A glutamate on a loop of this Chromobacterium Imm33-like domain-containing protein sits beside a patch of aromatic and aliphatic side chains, and an antibody Fv is modelled across both. Every structure and every change in binding described here comes from computation, with nothing measured at the bench.

Target: MQNSQEQIEICQKYSSEIIAPDDGEMIAIALETIGQLPIRGIRTFKQDGDNISWFFYCGDFSEAPDFFKPMHLSHLNEYLPEVMKYLCLEPGYKFMVDPYGFEDVWKEI

Starting Fv: VH: QVQLVQSGAEVKKPGASVKVSCKASGYFFIAASIHWVRQAPGQGLEWMGYIAPFEGKIKYNEKFKGKATMTSDTSASTAYMELSSLRSDDTAVYYCARRKGDLNLFDYWGQGTTVTVSS VL: DIVMTQSPSTLSASVGDRVTITCKASQSIDTNVAWYQQKPGKAPKLLISDASTLESGVPSRFSGSGSGTEFTLTISSLQPDDFATYFCQQYYSDPVTFGQGTKLEIK

Co-folded model of the target and the binder:
Amino acid sequence: MQNSQEQIEICQKYSSEIIAPDDGEMIAIALETIGQLPIRGIRTFKQDGDNISWFFYCGDFSEAPDFFKPMHLSHLNEYLPEVMKYLCLEPGYKFMVDPYGFEDVWKEI
Amino acid sequence: QVQLVQSGAEVKKPGASVKVSCKASGYFFIAASIHWVRQAPGQGLEWMGYIAPFEGKIKYNEKFKGKATMTSDTSASTAYMELSSLRSDDTAVYYCARRKGDLNLFDYWGQGTTVTVSS
Amino acid sequence: DIVMTQSPSTLSASVGDRVTITCKASQSIDTNVAWYQQKPGKAPKLLISDASTLESGVPSRFSGSGSGTEFTLTISSLQPDDFATYFCQQYYSDPVTFGQGTKLEIK
């Protein structure tokens, strides 16, 4: 279970403001990459008319037009439970993780 | 559907600057690079470089380093290209284009922005 | 930089004609060639990728062939809508480069 305490701890650890996703927010996920490593996330500012700030993929990035699929945030835990603790990192943050203890979290200016 | 809409035509004097915008819609803006291509009057096409918002990566054709500055605003789904120290041989139509997948060929193009540099 | 050389520079033809435009690369580029159509005042439109793959929505009278250094675009039976300028483009290495264009004019 991902809970608000672990999300708060991650934000504090990496000096991020605590910015929860909006109610009913969507995420973008590269479903066909699940199973590859490392697991990657990027939080951006929302585009005009869009309800997505989080993008997740595993392994290598691709610019294929169907690489990312929109998904309701409520389903994310079923696909990538490993990323739930990062969800409150403010826009501008990126991360890479694996199941063996590797964690890299940073903000690009 | 995927659409790239560019800012309108500009007439500039030598030495001035111009900033061309390219607003994207119909896809996840951050997920694809935007390339810039120029076409001088009666001439062919020249690739100028790209900005890849997801990776935070910018690459210029060496010919245009120092002339062009590419930026983006992901919250507005807009890419920009600024041309500095304009000369008459910068007169051209400037296109933005989205690359097709991971290969540098271009499936969607903006309508073009004519920049005319005259004294 | 890889130079793409098109021939001919201008081609006059009639509706119904079969036309062929050639593009030569200054080095081997496998099949990493695209072809574009551009009408006056309009942006280029992608017709063919990977030397021979027809893009969605492009009429079947268009075809491409070649590998290595020599590539062709063929229009099997010209239609009035086909009078335009055509460009080849290599995407084998950066900077990507275009041929100088072939203007296809009505006779």

Numbering is sequential along each chain. Antibody residues carry VH or VL, and all others belong to the target. The glutamate, E63, meets VH S33, VH R99 and VH D102, while VH F28, VH I30 and VH F54 cover the hydrophobic patch. Each mutant is compared with the reference, the best design so far, which is initially this Fv.

Predicted binding after VH S33→Y and VH D102→H is reduced. The serine hydrogen-bonds to E63, and the aspartate to S62 and the E63 backbone. Rings may fit this polar cluster poorly, but the mutant has no reliable pose to inspect.

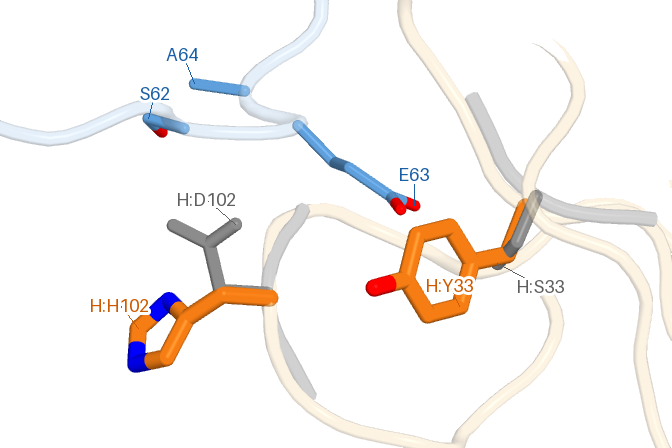
VH S33→Y and VH D102→H on the reference pose, with old side chains gray, new ones orange, and target S62, E63 and A64 blue. These views use one predicted model apiece and draw its polar contacts as dashes; a bond that most other predictions lack is treated as absent in the text.

When VH A52→R and VH D102→Y are introduced, modelled binding declines. The alanine only grazes E63, whereas the aspartate hydrogen-bonds to that loop. Both replacements add bulk, though the uncertain pose leaves the cause open.

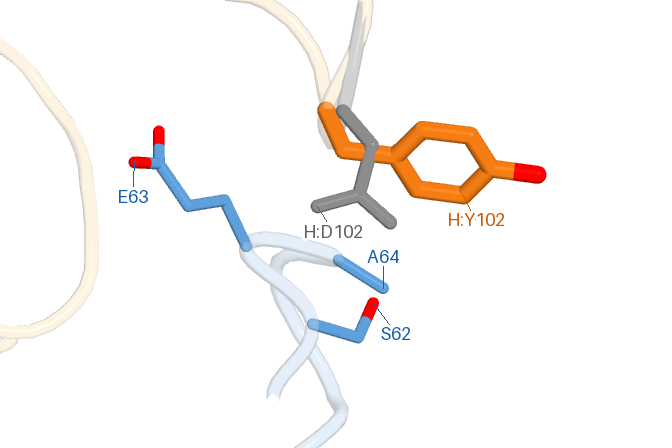
VH D102→Y on the reference pose, with S62, E63 and A64.

Computed affinity following VH E55→Y turns out lower. The CDR-H2 glutamate rests against F61. Tyrosine might seem a natural partner for that ring, but the mutant cannot be placed with confidence, and the contacts offer no explanation.

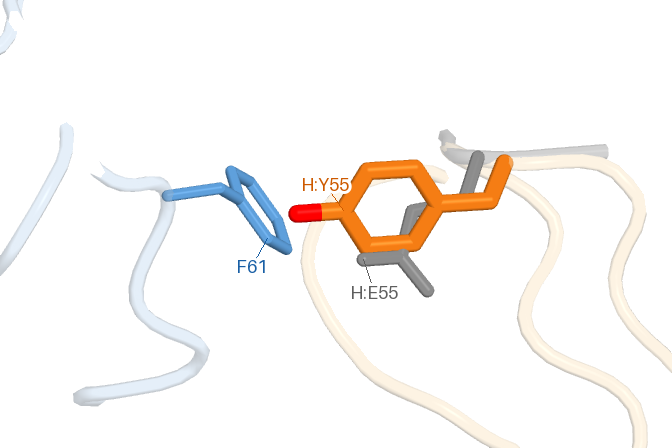
VH E55→Y, with F61.

Predicted binding after VH A32→R and VH G56→D is improved, and this mutant becomes the reference. Where alanine skims E63, arginine lies along it and hydrogen-bonds to its backbone. Where glycine has no lasting contact, aspartate forms a salt bridge with K94, albeit near the similarly charged E108. Each change brings a complementary charge, so either may contribute.

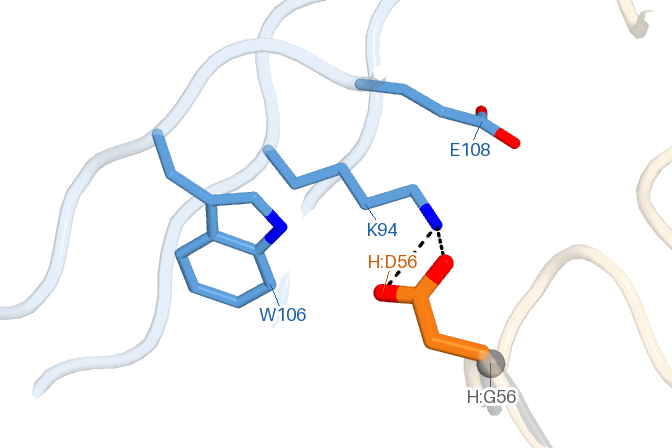
VH G56→D with K94, W106 and E108, the old binder overlaid on the new pose.

When VH A31→P and VH D56→G enter this reference, modelled binding weakens. Proline extends the alanine's contact with F68 to F55 and F61, but glycine gives up the K94 salt bridge. Nearby packing and the backbone hydrogen bond from VH P53 to K94 also disappear, and these losses seem to outweigh the gain.

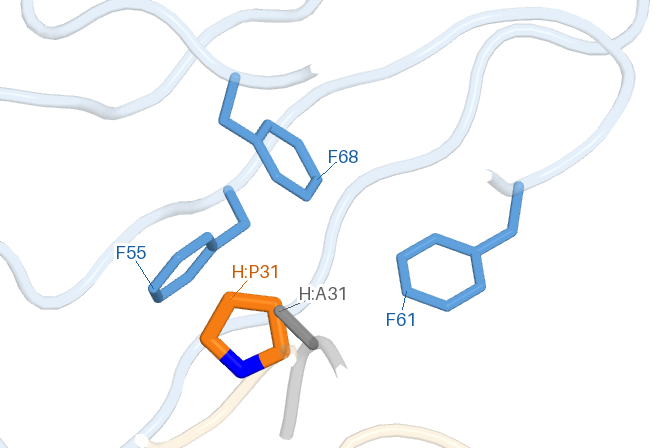
VH A31→P, with F55, F61 and F68.

Computed affinity following VH P53→Y and VH F54→I turns out much higher, and both changes are carried forward. Tyrosine keeps the backbone hydrogen bond to K94 and adds packing against K94 and E108. Isoleucine still fits among I42, Y57, F61 and F68, giving up F55, while VH F28 regains F68. Moving the ring one position along may suit this surface better, although neither change is tested alone.

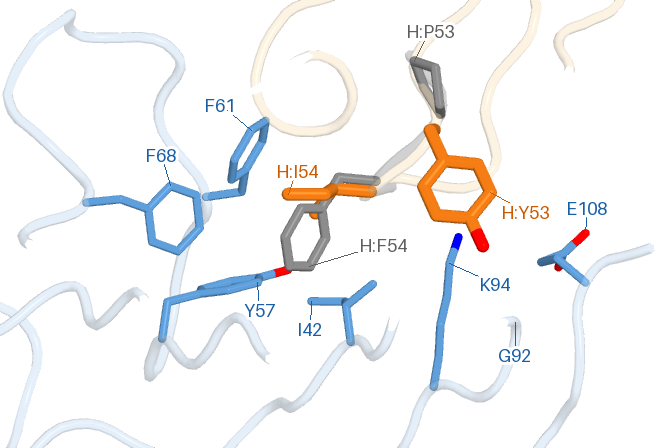
VH P53→Y and VH F54→I, with I42, Y57, F61, F68, K94 and E108.

Predicted binding after VH R99→P is reduced. The CDR-H3 arginine lies against E63 and forms a salt bridge with it, while proline hardly reaches it. Losing that charge pair is the likely cost, and VH I54 also slips away from I42.

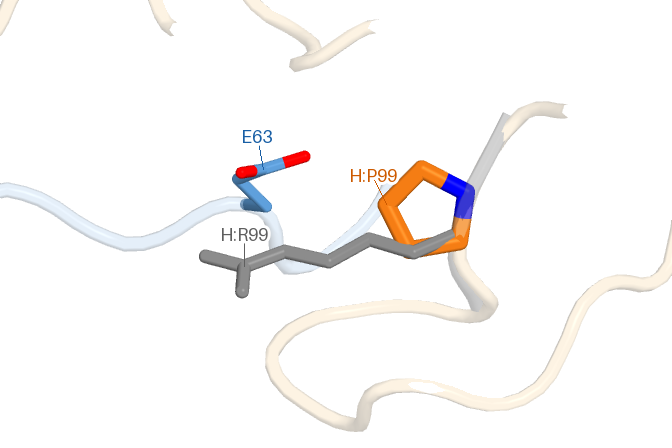
VH R99→P, with E63.

When VH D102→E is introduced, modelled binding declines. Glutamate keeps the charge and the hydrogen bond to S62, but touches E63 without bonding to its backbone. The extra methylene probably carries the carboxylate out of position, a reminder that conservative changes still alter geometry.

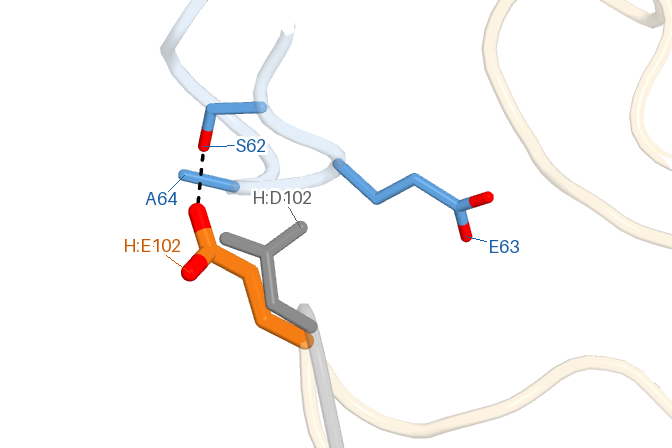
VH D102→E, with S62, E63 and A64.

Computed affinity following VH I30→W and VH D56→N turns out far lower. In the reference, the isoleucine sits against T44 and F55, and the aspartate pairs with K94 and hydrogen-bonds to W106. Tryptophan may be too large, and neutral asparagine cannot form a salt bridge, but no dependable pose is available to check either idea.

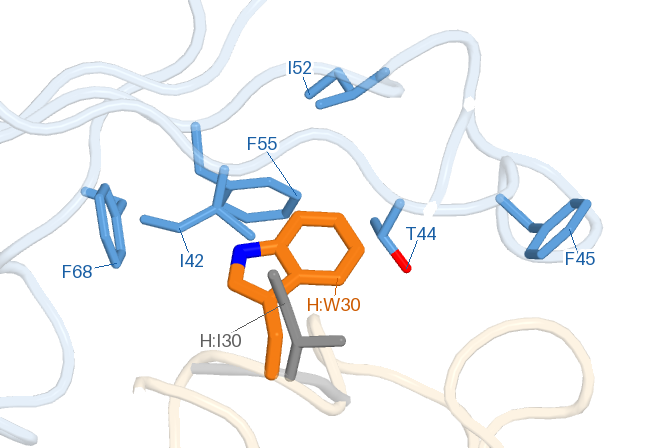
VH I30→W on the reference pose, with I42, T44, F45, I52, F55 and F68.

Predicted binding after VH Y53→A and VH R99→Q is sharply reduced. One change removes the ring lying against K94 and E108, the other a positive charge paired with E63. Weakening both sides of the site together plausibly explains why no convincing pose emerges.

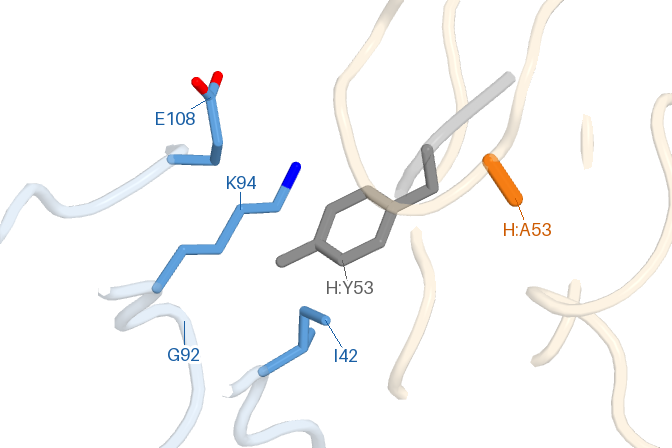
VH Y53→A on the reference pose, with I42, G92, K94 and E108.

When VH Y27→A is introduced, modelled binding falls. Neither side chain has a persistent target contact, yet VH I54 loses touch with F68. The tyrosine may help shape CDR-H1, an indirect role that the contacts cannot confirm.

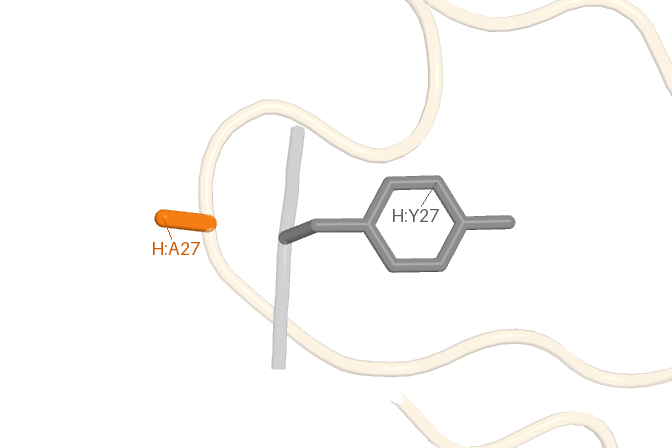
VH Y27→A, with no target residue close enough to draw.

Computed affinity following VH G26→L and VH G101→I turns out much lower. The glycines make little or no contact, whereas leucine reaches Q47 and D50, and isoleucine meets E63, A64 and P65. However, the Fv shifts and VH F28 leaves I52, F55 and F68. The new loop contacts appear to come at the expense of hydrophobic packing.

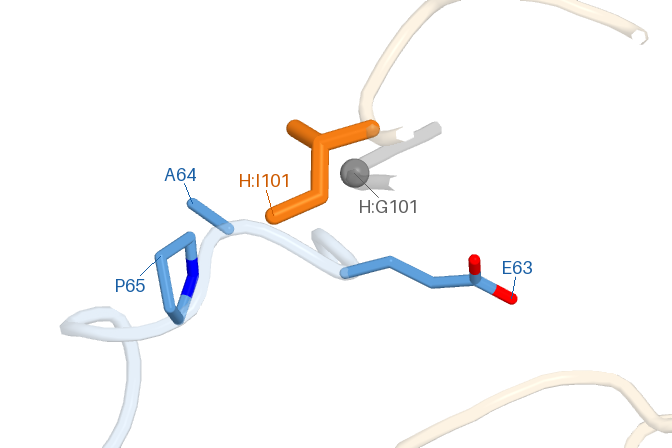
VH G101→I, with E63, A64 and P65.

Predicted binding after VL T31→N is essentially unchanged, and the reference stays. Neither side chain at this CDR-L1 position steadily engages the target, consistent with an interface built by VH.

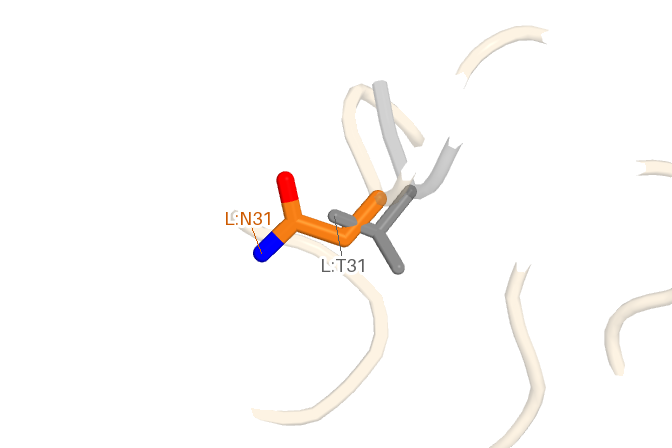
VL T31→N, with no target residue near enough to show.

When VH Y27→R and VH D102→L are introduced, modelled binding drops steeply. Arginine gains a salt bridge with D50 where tyrosine has no partner. Leucine touches E63 but cannot make the aspartate's hydrogen bonds, and VH Y53 loses its packing against K94 and E108. The added charge pair apparently cannot compensate.

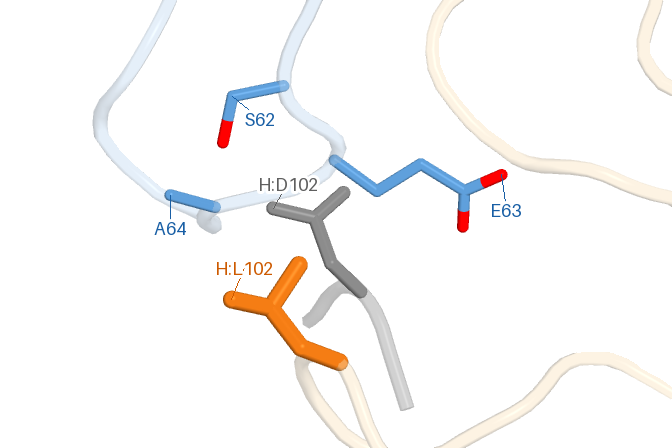
VH D102→L, with S62, E63 and A64.

Computed affinity following VH F29→V and VH R99→Y turns out far lower. The phenylalanine only brushes Q47, the arginine pairs with E63, and neither replacement holds a contact. The Fv moves, breaking the hydrogen bonds from VH R32 to E63 and from VH D102 to S62. This fits an anchoring role for the arginine, though the valine may share the blame.

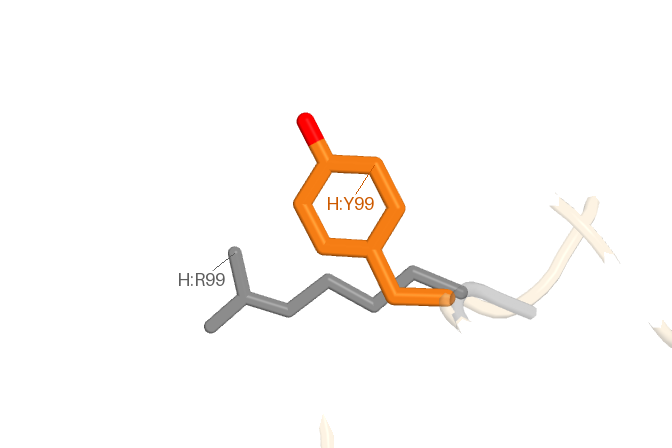
VH R99→Y, the old binder overlaid on the new pose, with no target residue in range.

Predicted binding after VH A52→L is improved, making this mutant the reference. Alanine has no steady contact here, while the longer leucine reaches the F61 ring, probably extending the hydrophobic interface. VH E55 also gains a hydrogen bond to Y57 and escapes the like charge of E63, although VH D102 now lies near that charge.

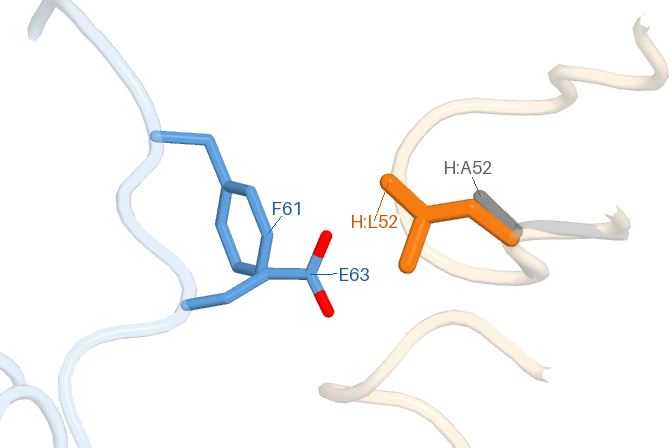
VH A52→L, with F61 and E63.

When VH I54→S is introduced, modelled binding declines severely. Isoleucine nestles among I42, Y57, F61 and F68, and the small, polar serine holds none of them. The Fv shifts, losing contacts with I52, E63 and W106, which suggests that this one side chain helps seat the whole interface.

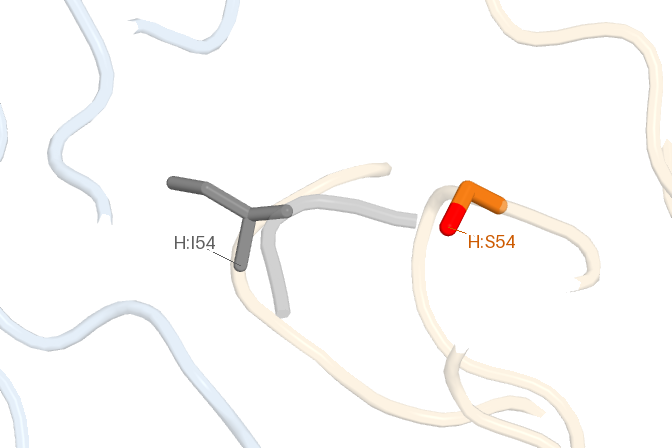
VH I54→S, the old binder overlaid on the new pose, with no target residue in range.

The best design overall carries VH A32→R, VH A52→L, VH P53→Y, VH F54→I and VH G56→D, and is predicted to bind far better than the starting Fv.

Its sequence: VH: QVQLVQSGAEVKKPGASVKVSCKASGYFFIARSIHWVRQAPGQGLEWMGYILYIEDKIKYNEKFKGKATMTSDTSASTAYMELSSLRSDDTAVYYCARRKGDLNLFDYWGQGTTVTVSS VL: DIVMTQSPSTLSASVGDRVTITCKASQSIDTNVAWYQQKPGKAPKLLISDASTLESGVPSRFSGSGSGTEFTLTISSLQPDDFATYFCQQYYSDPVTFGQGTKLEIK

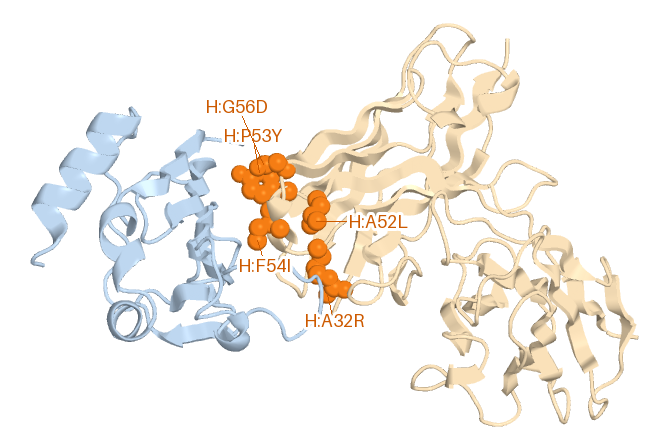
The final complex, with the target pale blue, the binder pale orange and side chains that differ from the start as orange spheres.

The predictions favor a hydrophobic centre flanked by matched charges. At the centre, they prefer isoleucine at VH 54 among I42, Y57, F61 and F68, and leucine at VH 52 against F61, with VH F28 and VH I30 covering F55. On one flank, E63 takes positive charge from VH R32 and VH R99 and hydrogen bonds from VH S33, while the short VH D102 bonds to S62 and the loop backbone. On the other, the favored design lays an aromatic ring at VH 53 against K94 and E108, and offers a carboxylate at VH 56 to K94 and W106. Several of these residues change only in pairs, so their individual shares remain uncertain.

The predictions disfavor a small polar residue at VH 54, replacing VH R99 or VH D102, tyrosine at VH 55, and trimming VH Y27 despite its lack of contact. They also argue against bulk that gains contacts at the rim while pulling the Fv off the hydrophobic patch.